# A nanobody against very short patch repair endonuclease

A lone tryptophan, set on a strand, marks the site considered here on very short patch repair endonuclease, a DNA repair enzyme from Pseudomonadota. The site also includes a helical face and a loop rich in histidine and glycine.

Target sequence: MADIVDRATRSRMMAGIRGKDTKPEKLVRKLLHAKGYRFRFRHRSLSFRPDLVLAKHNLVVFVHGCFWHRHGGCRYATTPASRREQWLEKFARNVERDSRQIAEARRLGWRVLVIWECGVRHHADRLEELVELIEGGQTSMEWPSKPPRGALPPERCDRQHPLRLARCRR

Starting nanobody (VHH) sequence: QLQLVESGGGLVQAGGSLRLSCTASGSTYHMGWFRQGPGKEREFVAYIFTGGGDTYYADSVKGRFTISRDNAKNTLYLQMNSLKSEDTAVYYCAAGPAGYILEYVWGKGTRVTVSS

The two are predicted to dock like this:
Amino acid sequence: MADIVDRATRSRMMAGIRGKDTKPEKLVRKLLHAKGYRFRFRHRSLSFRPDLVLAKHNLVVFVHGCFWHRHGGCRYATTPASRREQWLEKFARNVERDSRQIAEARRLGWRVLVIWECGVRHHADRLEELVELIEGGQTSMEWPSKPPRGALPPERCDRQHPLRLARCRR
Amino acid sequence: QLQLVESGGGLVQAGGSLRLSCTASGSTYHMGWFRQGPGKEREFVAYIFTGGGDTYYADSVKGRFTISRDNAKNTLYLQMNSLKSEDTAVYYCAAGPAGYILEYVWGKGTRVTVSS
Repeated sequence: MADIVDRATRSRMMAGIRGKDTKPEKLVRKLLHAKGYRFRFRHRSLSFRPDLVLAKHNLVVFVHGCFWHRHGGCRYATTPASRREQWLEKFARNVERDSRQIAEARRLGWRVLVIWECGVRHHADRLEELVELIEGGQTSMEWPSKPPRGALPPERCDRQHPLRLARCRR
Repeated sequence: QLQLVESGGGLVQAGGSLRLSCTASGSTYHMGWFRQGPGKEREFVAYIFTGGGDTYYADSVKGRFTISRDNAKNTLYLQMNSLKSEDTAVYYCAAGPAGYILEYVWGKGTRVTVSS
């Protein structure tokens, strides 16, 4: 049963990605809080609300779902087969908005860290890398530093979102 | 450091065609074309996603423009057909966020002028 995803299960998976089921930003907040970090969810200098602002570190943090924000080279950045044009439009708008927000933060002198959902969910054993990035001097960063490899064949990725059920891995 | 160089711009009559090229100094993931007309903000034209090579176009260019790339040459193309005066702009090649790149990397642009 774990190897099979029916239509109702797929629909709940997609709803969870867009709804209340699981949010990677909440997981990041818990992780950083456990490490003793203090953060806010806005700053007056920004025209948008980032996921986190660590003012002591002059750092803006974006927490990006790999599917929604198109993590480059990541196996979880799949494109659904049905309504493909509509999905690609949403993806293009998200990528453009992300780029504008990151560029604004950088122009205003902020350090920027992008945390990808794949790292939060699958690489919690590497949390020391996040601390090193936050405490270091780099101004433009992402974590994990390398995405999980493997462009998924389109027909496999078109059937389901791989983060919930590993069906895309036949 | 990744660098992008556009070429292929020029003067063309309305209804004509032009092909833009953009050569990248290294490997890229997502790439796109943007443009900035006189007195306007830079706007999206076309995008090509990594992985499956999926493409997406602004409504104003659908059916007239085709984005493509040749990974062996690290080159992005924009075939522009049925050009209109409103297509007059500076066209920019962009490499989108791709793993290690958090914002677009931009070329310096190539000018396209469409005369009526």

Residues are numbered sequentially along each chain, not by an antibody scheme. All structures and effects on binding described here are computed predictions, not laboratory measurements.

## The helical face and its surroundings

The first variant changes binder tyrosine 104 to phenylalanine. The starting design cannot be placed reliably on the target, so the tyrosine has no contacts to report. With this edit, the binder is predicted to bind more tightly, and Phe104 is carried forward. Its ring lies against target Val95, Glu96 and Ser99, and its backbone hydrogen bonds to Ser99. The edit removes only a hydroxyl, which may make the ring less costly to bury against the helix.

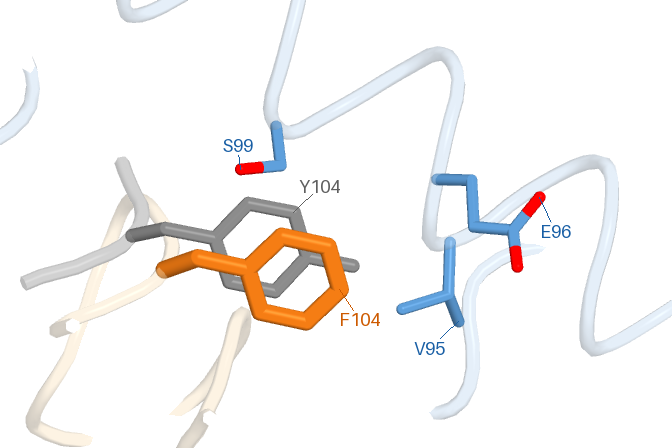
Tyrosine 104 to phenylalanine, with the old side chain in gray, the new one in orange, and target Val95, Glu96 and Ser99 in blue. The close-ups each come from a single predicted structure, whose polar contacts are dashed; the text follows the consensus of the predictions, so the two can differ.

Next door, binder valine 105 to tryptophan replaces a residue with no consistent target contact. The model suggests that this edit greatly hinders recognition compared with the best design so far. No dependable binding pose remains. Contacts do not explain the loss, though so large a ring might disturb the binder's own loop.

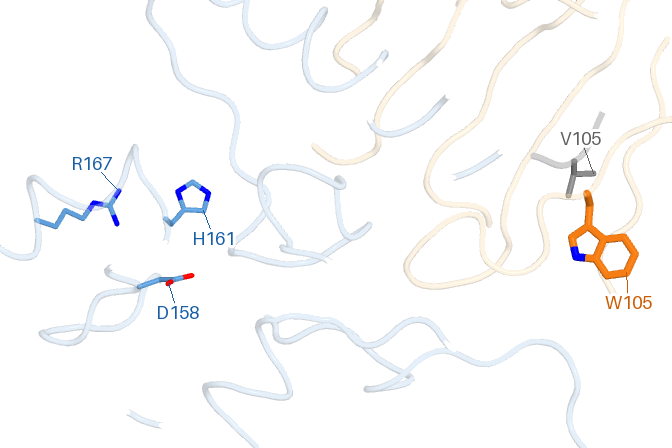
Valine 105 to tryptophan, with target Asp158, His161 and Arg167.

Binder phenylalanine 104 to asparagine puts a small amide in place of the ring that meets target Val95, Glu96 and Ser99. For the modelled complex, this is an affinity-reducing change. The binder shifts, with Asn104 now against target Ala103. Binder Tyr100 gains contact with target Glu142, but binder Leu102 leaves target Val114, Ser140 and Met141. Asparagine may be too short to hold the earlier arrangement, with consequences that reach the target's strands.

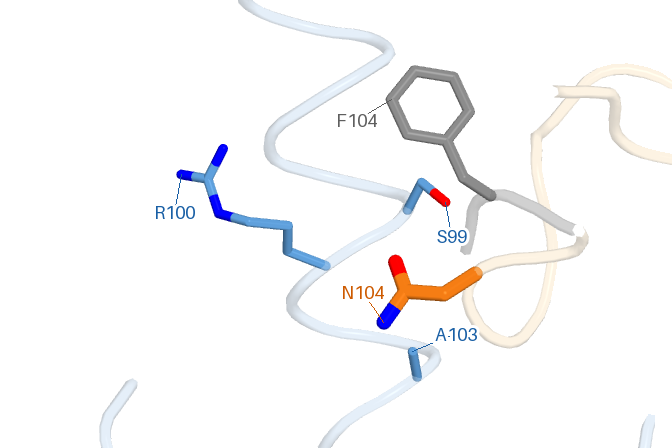
Phenylalanine 104 to asparagine, with the old binder laid onto the new pose beside target Ser99, Arg100 and Ala103.

Binder aspartate 54 to tyrosine alters a residue that hydrogen bonds to target Thr79, rests against Thr79 and Leu88, and forms a salt bridge with Arg84. Per the model, the edit probably impairs recognition severely. The variant has no reliable placement. Tyrosine cannot supply the negative charge for that salt bridge, and its bulk likely fits poorly where a short carboxylate sat.

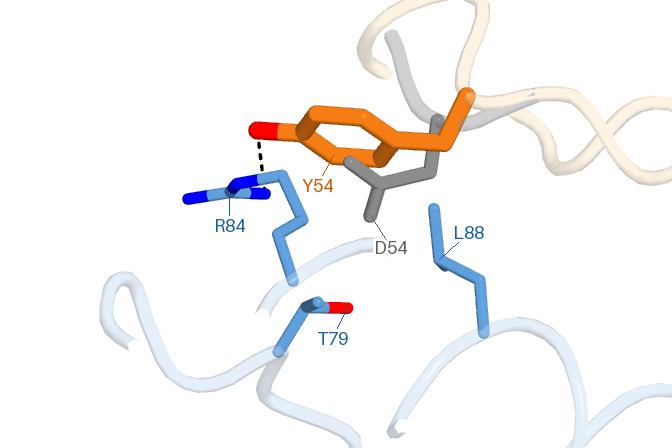
Aspartate 54 to tyrosine, with target Thr79, Arg84 and Leu88.

## Around the histidine and glycine loop

Binder glycine 99 to proline changes a residue that only grazes target His71, Gly72, Trp116 and Glu142. In the prediction, this variant behaves as a weaker binder than the best design so far. Its pose becomes uncertain. Proline restricts the backbone and removes an amide hydrogen, and either could matter even where contact is light.

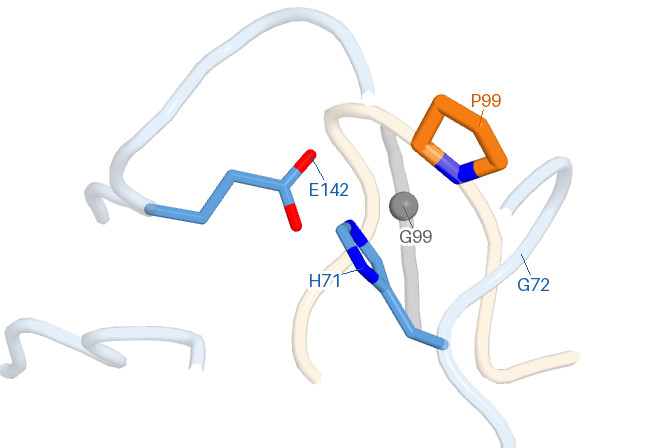
Glycine 99 to proline, with target His71, Gly72 and Glu142.

Binder serine 27 to glycine removes a side chain that has no lasting contact with the target. With this edit, the computed interaction is undermined. Gly27 makes no regular contact either, yet the binder moves. The contacts offer no explanation for this result.

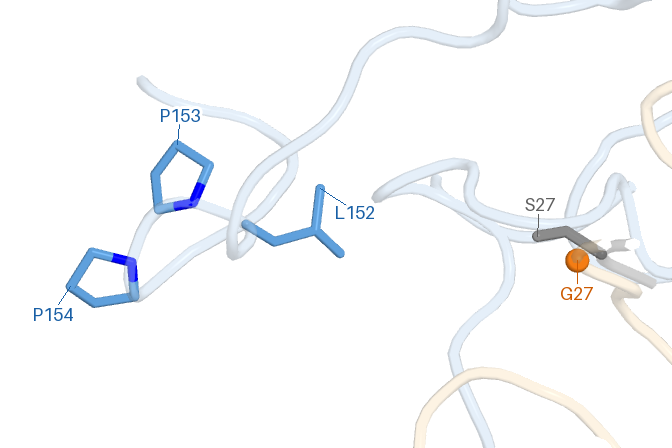
Serine 27 to glycine, with target Leu152, Pro153 and Pro154.

Binder alanine 98 to glutamate replaces a methyl group nestled against target His71 and Trp116, the site's tryptophan. With glutamate here, the binder is expected to bind less tightly. The model no longer settles on a pose. A plausible reason is that a carboxylate is costly to strip of water beside the tryptophan ring.

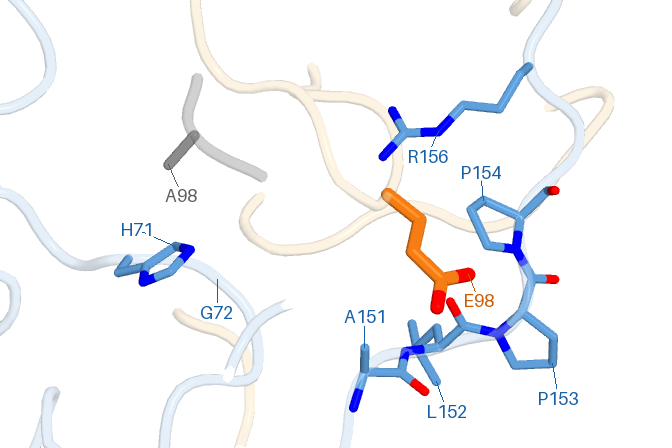
Alanine 98 to glutamate, with the variant laid onto the earlier design's pose near target residues including His71, Gly72 and Arg156.

Binder tyrosine 29 to aspartate exchanges a ring lying across target Gly72 and Gly73 for a short acid. The model suggests that this hinders recognition. The pose changes, and Asp29 only brushes Gly72. Glycines leave their backbone exposed, and a broad ring probably covers that surface better than aspartate can.

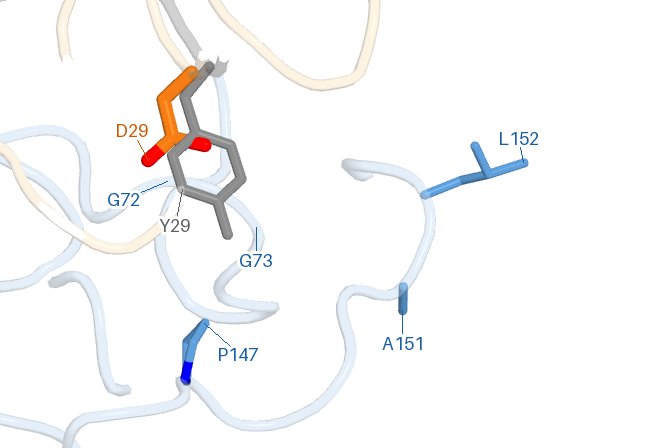
Tyrosine 29 to aspartate, with target Gly72, Gly73, Pro147, Ala151 and Leu152.

## Across the helix, loop and tryptophan

Binder phenylalanine 104 to leucine keeps a hydrophobic side chain at the position touching target Val95, Glu96 and Ser99. In the predicted complex, this is a strongly affinity-reducing change. No trustworthy pose emerges. Hydrophobicity alone seems insufficient here, perhaps because branched leucine lacks the necessary reach or shape.

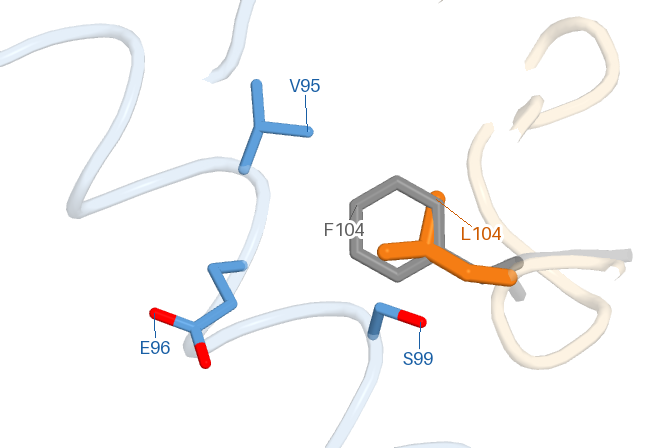
Phenylalanine 104 to leucine, with target Val95, Glu96 and Ser99.

Binder threonine 50 to glutamine lengthens a residue that just reaches target Gly72 and Gly73. Per the model, the edit probably enhances recognition, and Gln50 joins Phe104 in the best design so far. The binder repositions, and Gln50 lightly touches a wider stretch of the target: His71, Gly72, Gly73, Cys74 and Ala77. A flexible side chain ending in an amide may suit this loop because it can reach exposed backbone groups.

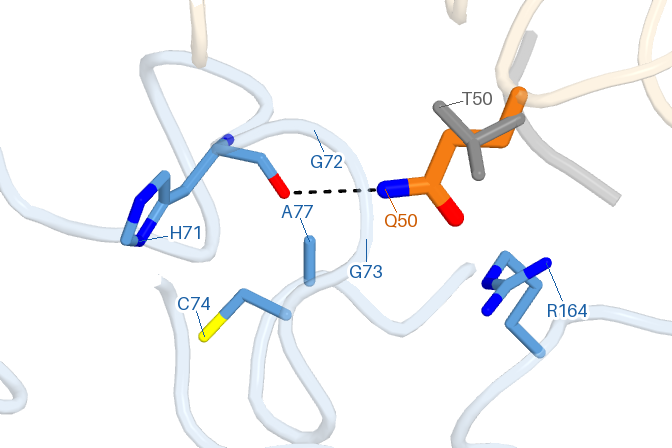
Threonine 50 to glutamine, with target His71, Gly72, Gly73, Cys74, Ala77 and Arg164.

On this new background, binder alanine 98 to aspartate changes a residue that still sits against target Trp116. The variant behaves as a much poorer binder in the prediction. Asp98 finds no stable partner, and the pose moves. Binder Phe34 gains contact with target Glu96, but binder Asp54 loses its packing against target Thr79, and binder Pro97 leaves target Val95 and Ser99. Both acids tried at position 98 fare worse than alanine, suggesting that added charge or bulk is unwelcome beside the tryptophan.

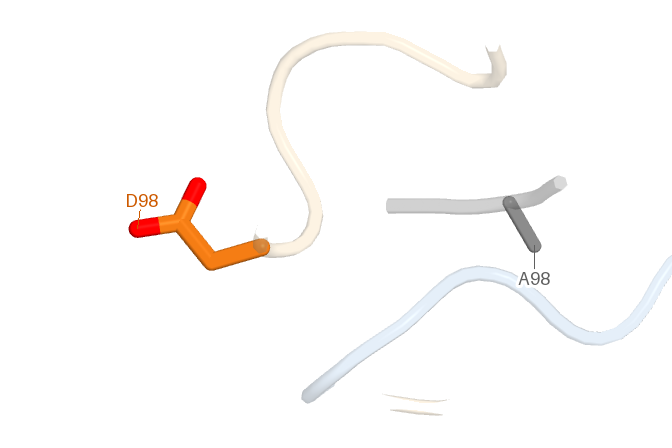
Alanine 98 to aspartate, with the old binder laid onto the new pose and no target residue close enough to draw.

Binder phenylalanine 104 to tyrosine, with Gln50 retained, restores the hydroxyl to the ring against target Val95, Glu96 and Ser99. The edit weakens the modelled interaction. Tyr104 hydrogen bonds to Glu96 and touches Ser99, but no longer covers Val95. Binder Tyr56 also loses target Leu88, and binder Glu103 loses target Ala103. The new hydrogen bond apparently does not repay the lost packing.

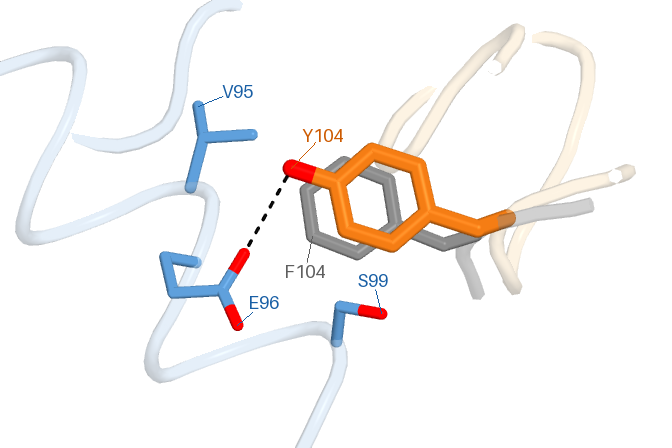
Phenylalanine 104 to tyrosine, with target Val95, Glu96 and Ser99.

## Charged side chains of the site

Binder histidine 30 to tyrosine alters a residue that lies against target Arg70 and hydrogen bonds to its backbone. With this edit, the binder is predicted to bind far less tightly. Its position on the target becomes unclear. Tyrosine carries its polar group farther out than histidine does, so it probably cannot make the same bond in the same space.

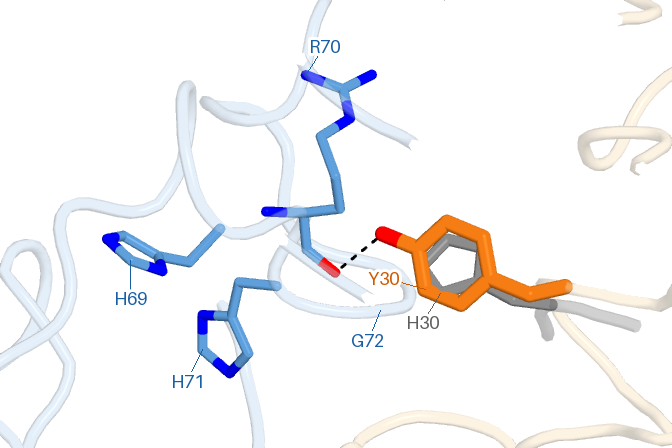
Histidine 30 to tyrosine, with target His69, Arg70, His71 and Gly72.

Binder glutamate 103 to arginine reverses the charge of a residue touching target Ile102 and Ala103. The model suggests that this sharply hinders recognition. It yields no convincing arrangement of the complex. Target Arg106 is nearby, so repulsion between positive charges is a reasonable explanation.

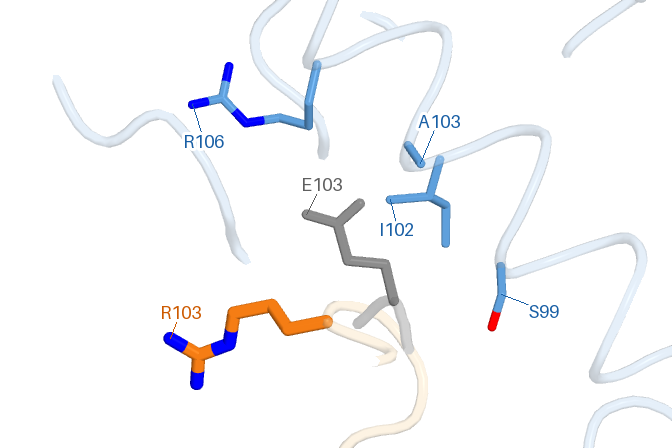
Glutamate 103 to arginine, with target Ser99, Ile102, Ala103 and Arg106.

Binder phenylalanine 104 to arginine trades the ring on target Val95, Glu96 and Ser99 for a long, positive side chain. For the modelled complex, this is a strongly affinity-enhancing change, and it is kept. Arg104 forms a salt bridge with Glu96 in place of the ring's contacts. Binder Phe34 also meets Glu96, while binder Glu103 gives up target Ala103 and hydrogen bonds to target Ser140. Arginine likely offers a combination of reach and complementary charge that the other residues tried here lack.

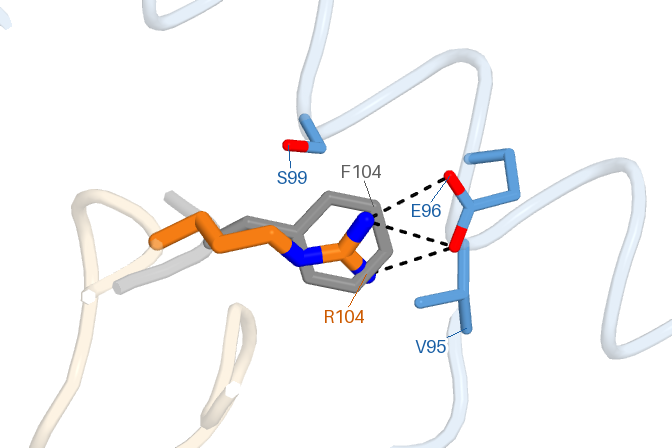
Phenylalanine 104 to arginine, with target Val95, Glu96 and Ser99.

## The whole interface

The best design overall carries threonine 50 to glutamine and tyrosine 104 to arginine. It is predicted to bind far better than the start, with a confidently modelled interface.

Final sequence: QLQLVESGGGLVQAGGSLRLSCTASGSTYHMGWFRQGPGKEREFVAYIFQGGGDTYYADSVKGRFTISRDNAKNTLYLQMNSLKSEDTAVYYCAAGPAGYILERVWGKGTRVTVSS

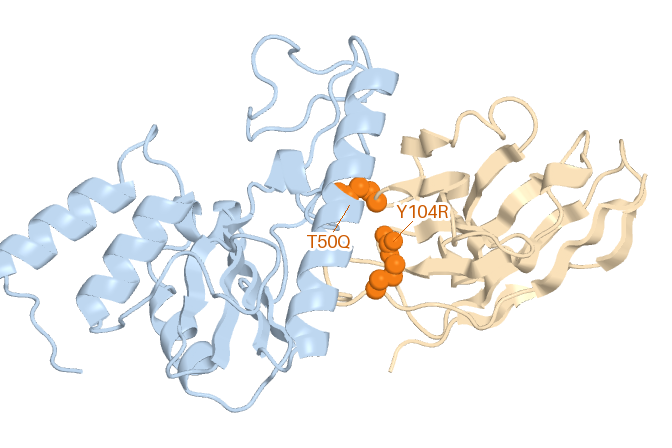
The final complex, with the target in pale blue, the binder in pale orange, and the changed side chains, Gln50 and Arg104, as orange spheres.

Along the target's helical face, the predictions favor complementary charges. Binder Arg104 pairs with target Glu96, binder Glu103 with target Arg106, and binder Asp54 with target Arg84. Binder Lys62 also pairs with target Glu85, while binder Tyr47, Phe49, Tyr56 and Pro97 cover the helical surface, although no variant tests these positions.

At the target's loop, they favor side chains that engage exposed backbone: a broad ring at binder position 29, histidine at 30, and glutamine at 50, which in the final design hydrogen bonds to the backbone of target His71 and Gly73. At the strands, they favor a small, uncharged alanine at binder position 98 against target Trp116. Nearby, binder Gly99 and Tyr100 make backbone hydrogen bonds to target Glu142, and binder Leu102 rests on target Ile102, Val114, Ser140 and Met141.

On the binder, the predictions argue against acids at 29 or 98, proline at 99, tyrosine at 30 or 54, arginine at 103, and shorter neutral side chains at 104. They also disfavor glycine at 27 and tryptophan at 105, so a position without steady target contact is not necessarily free to change.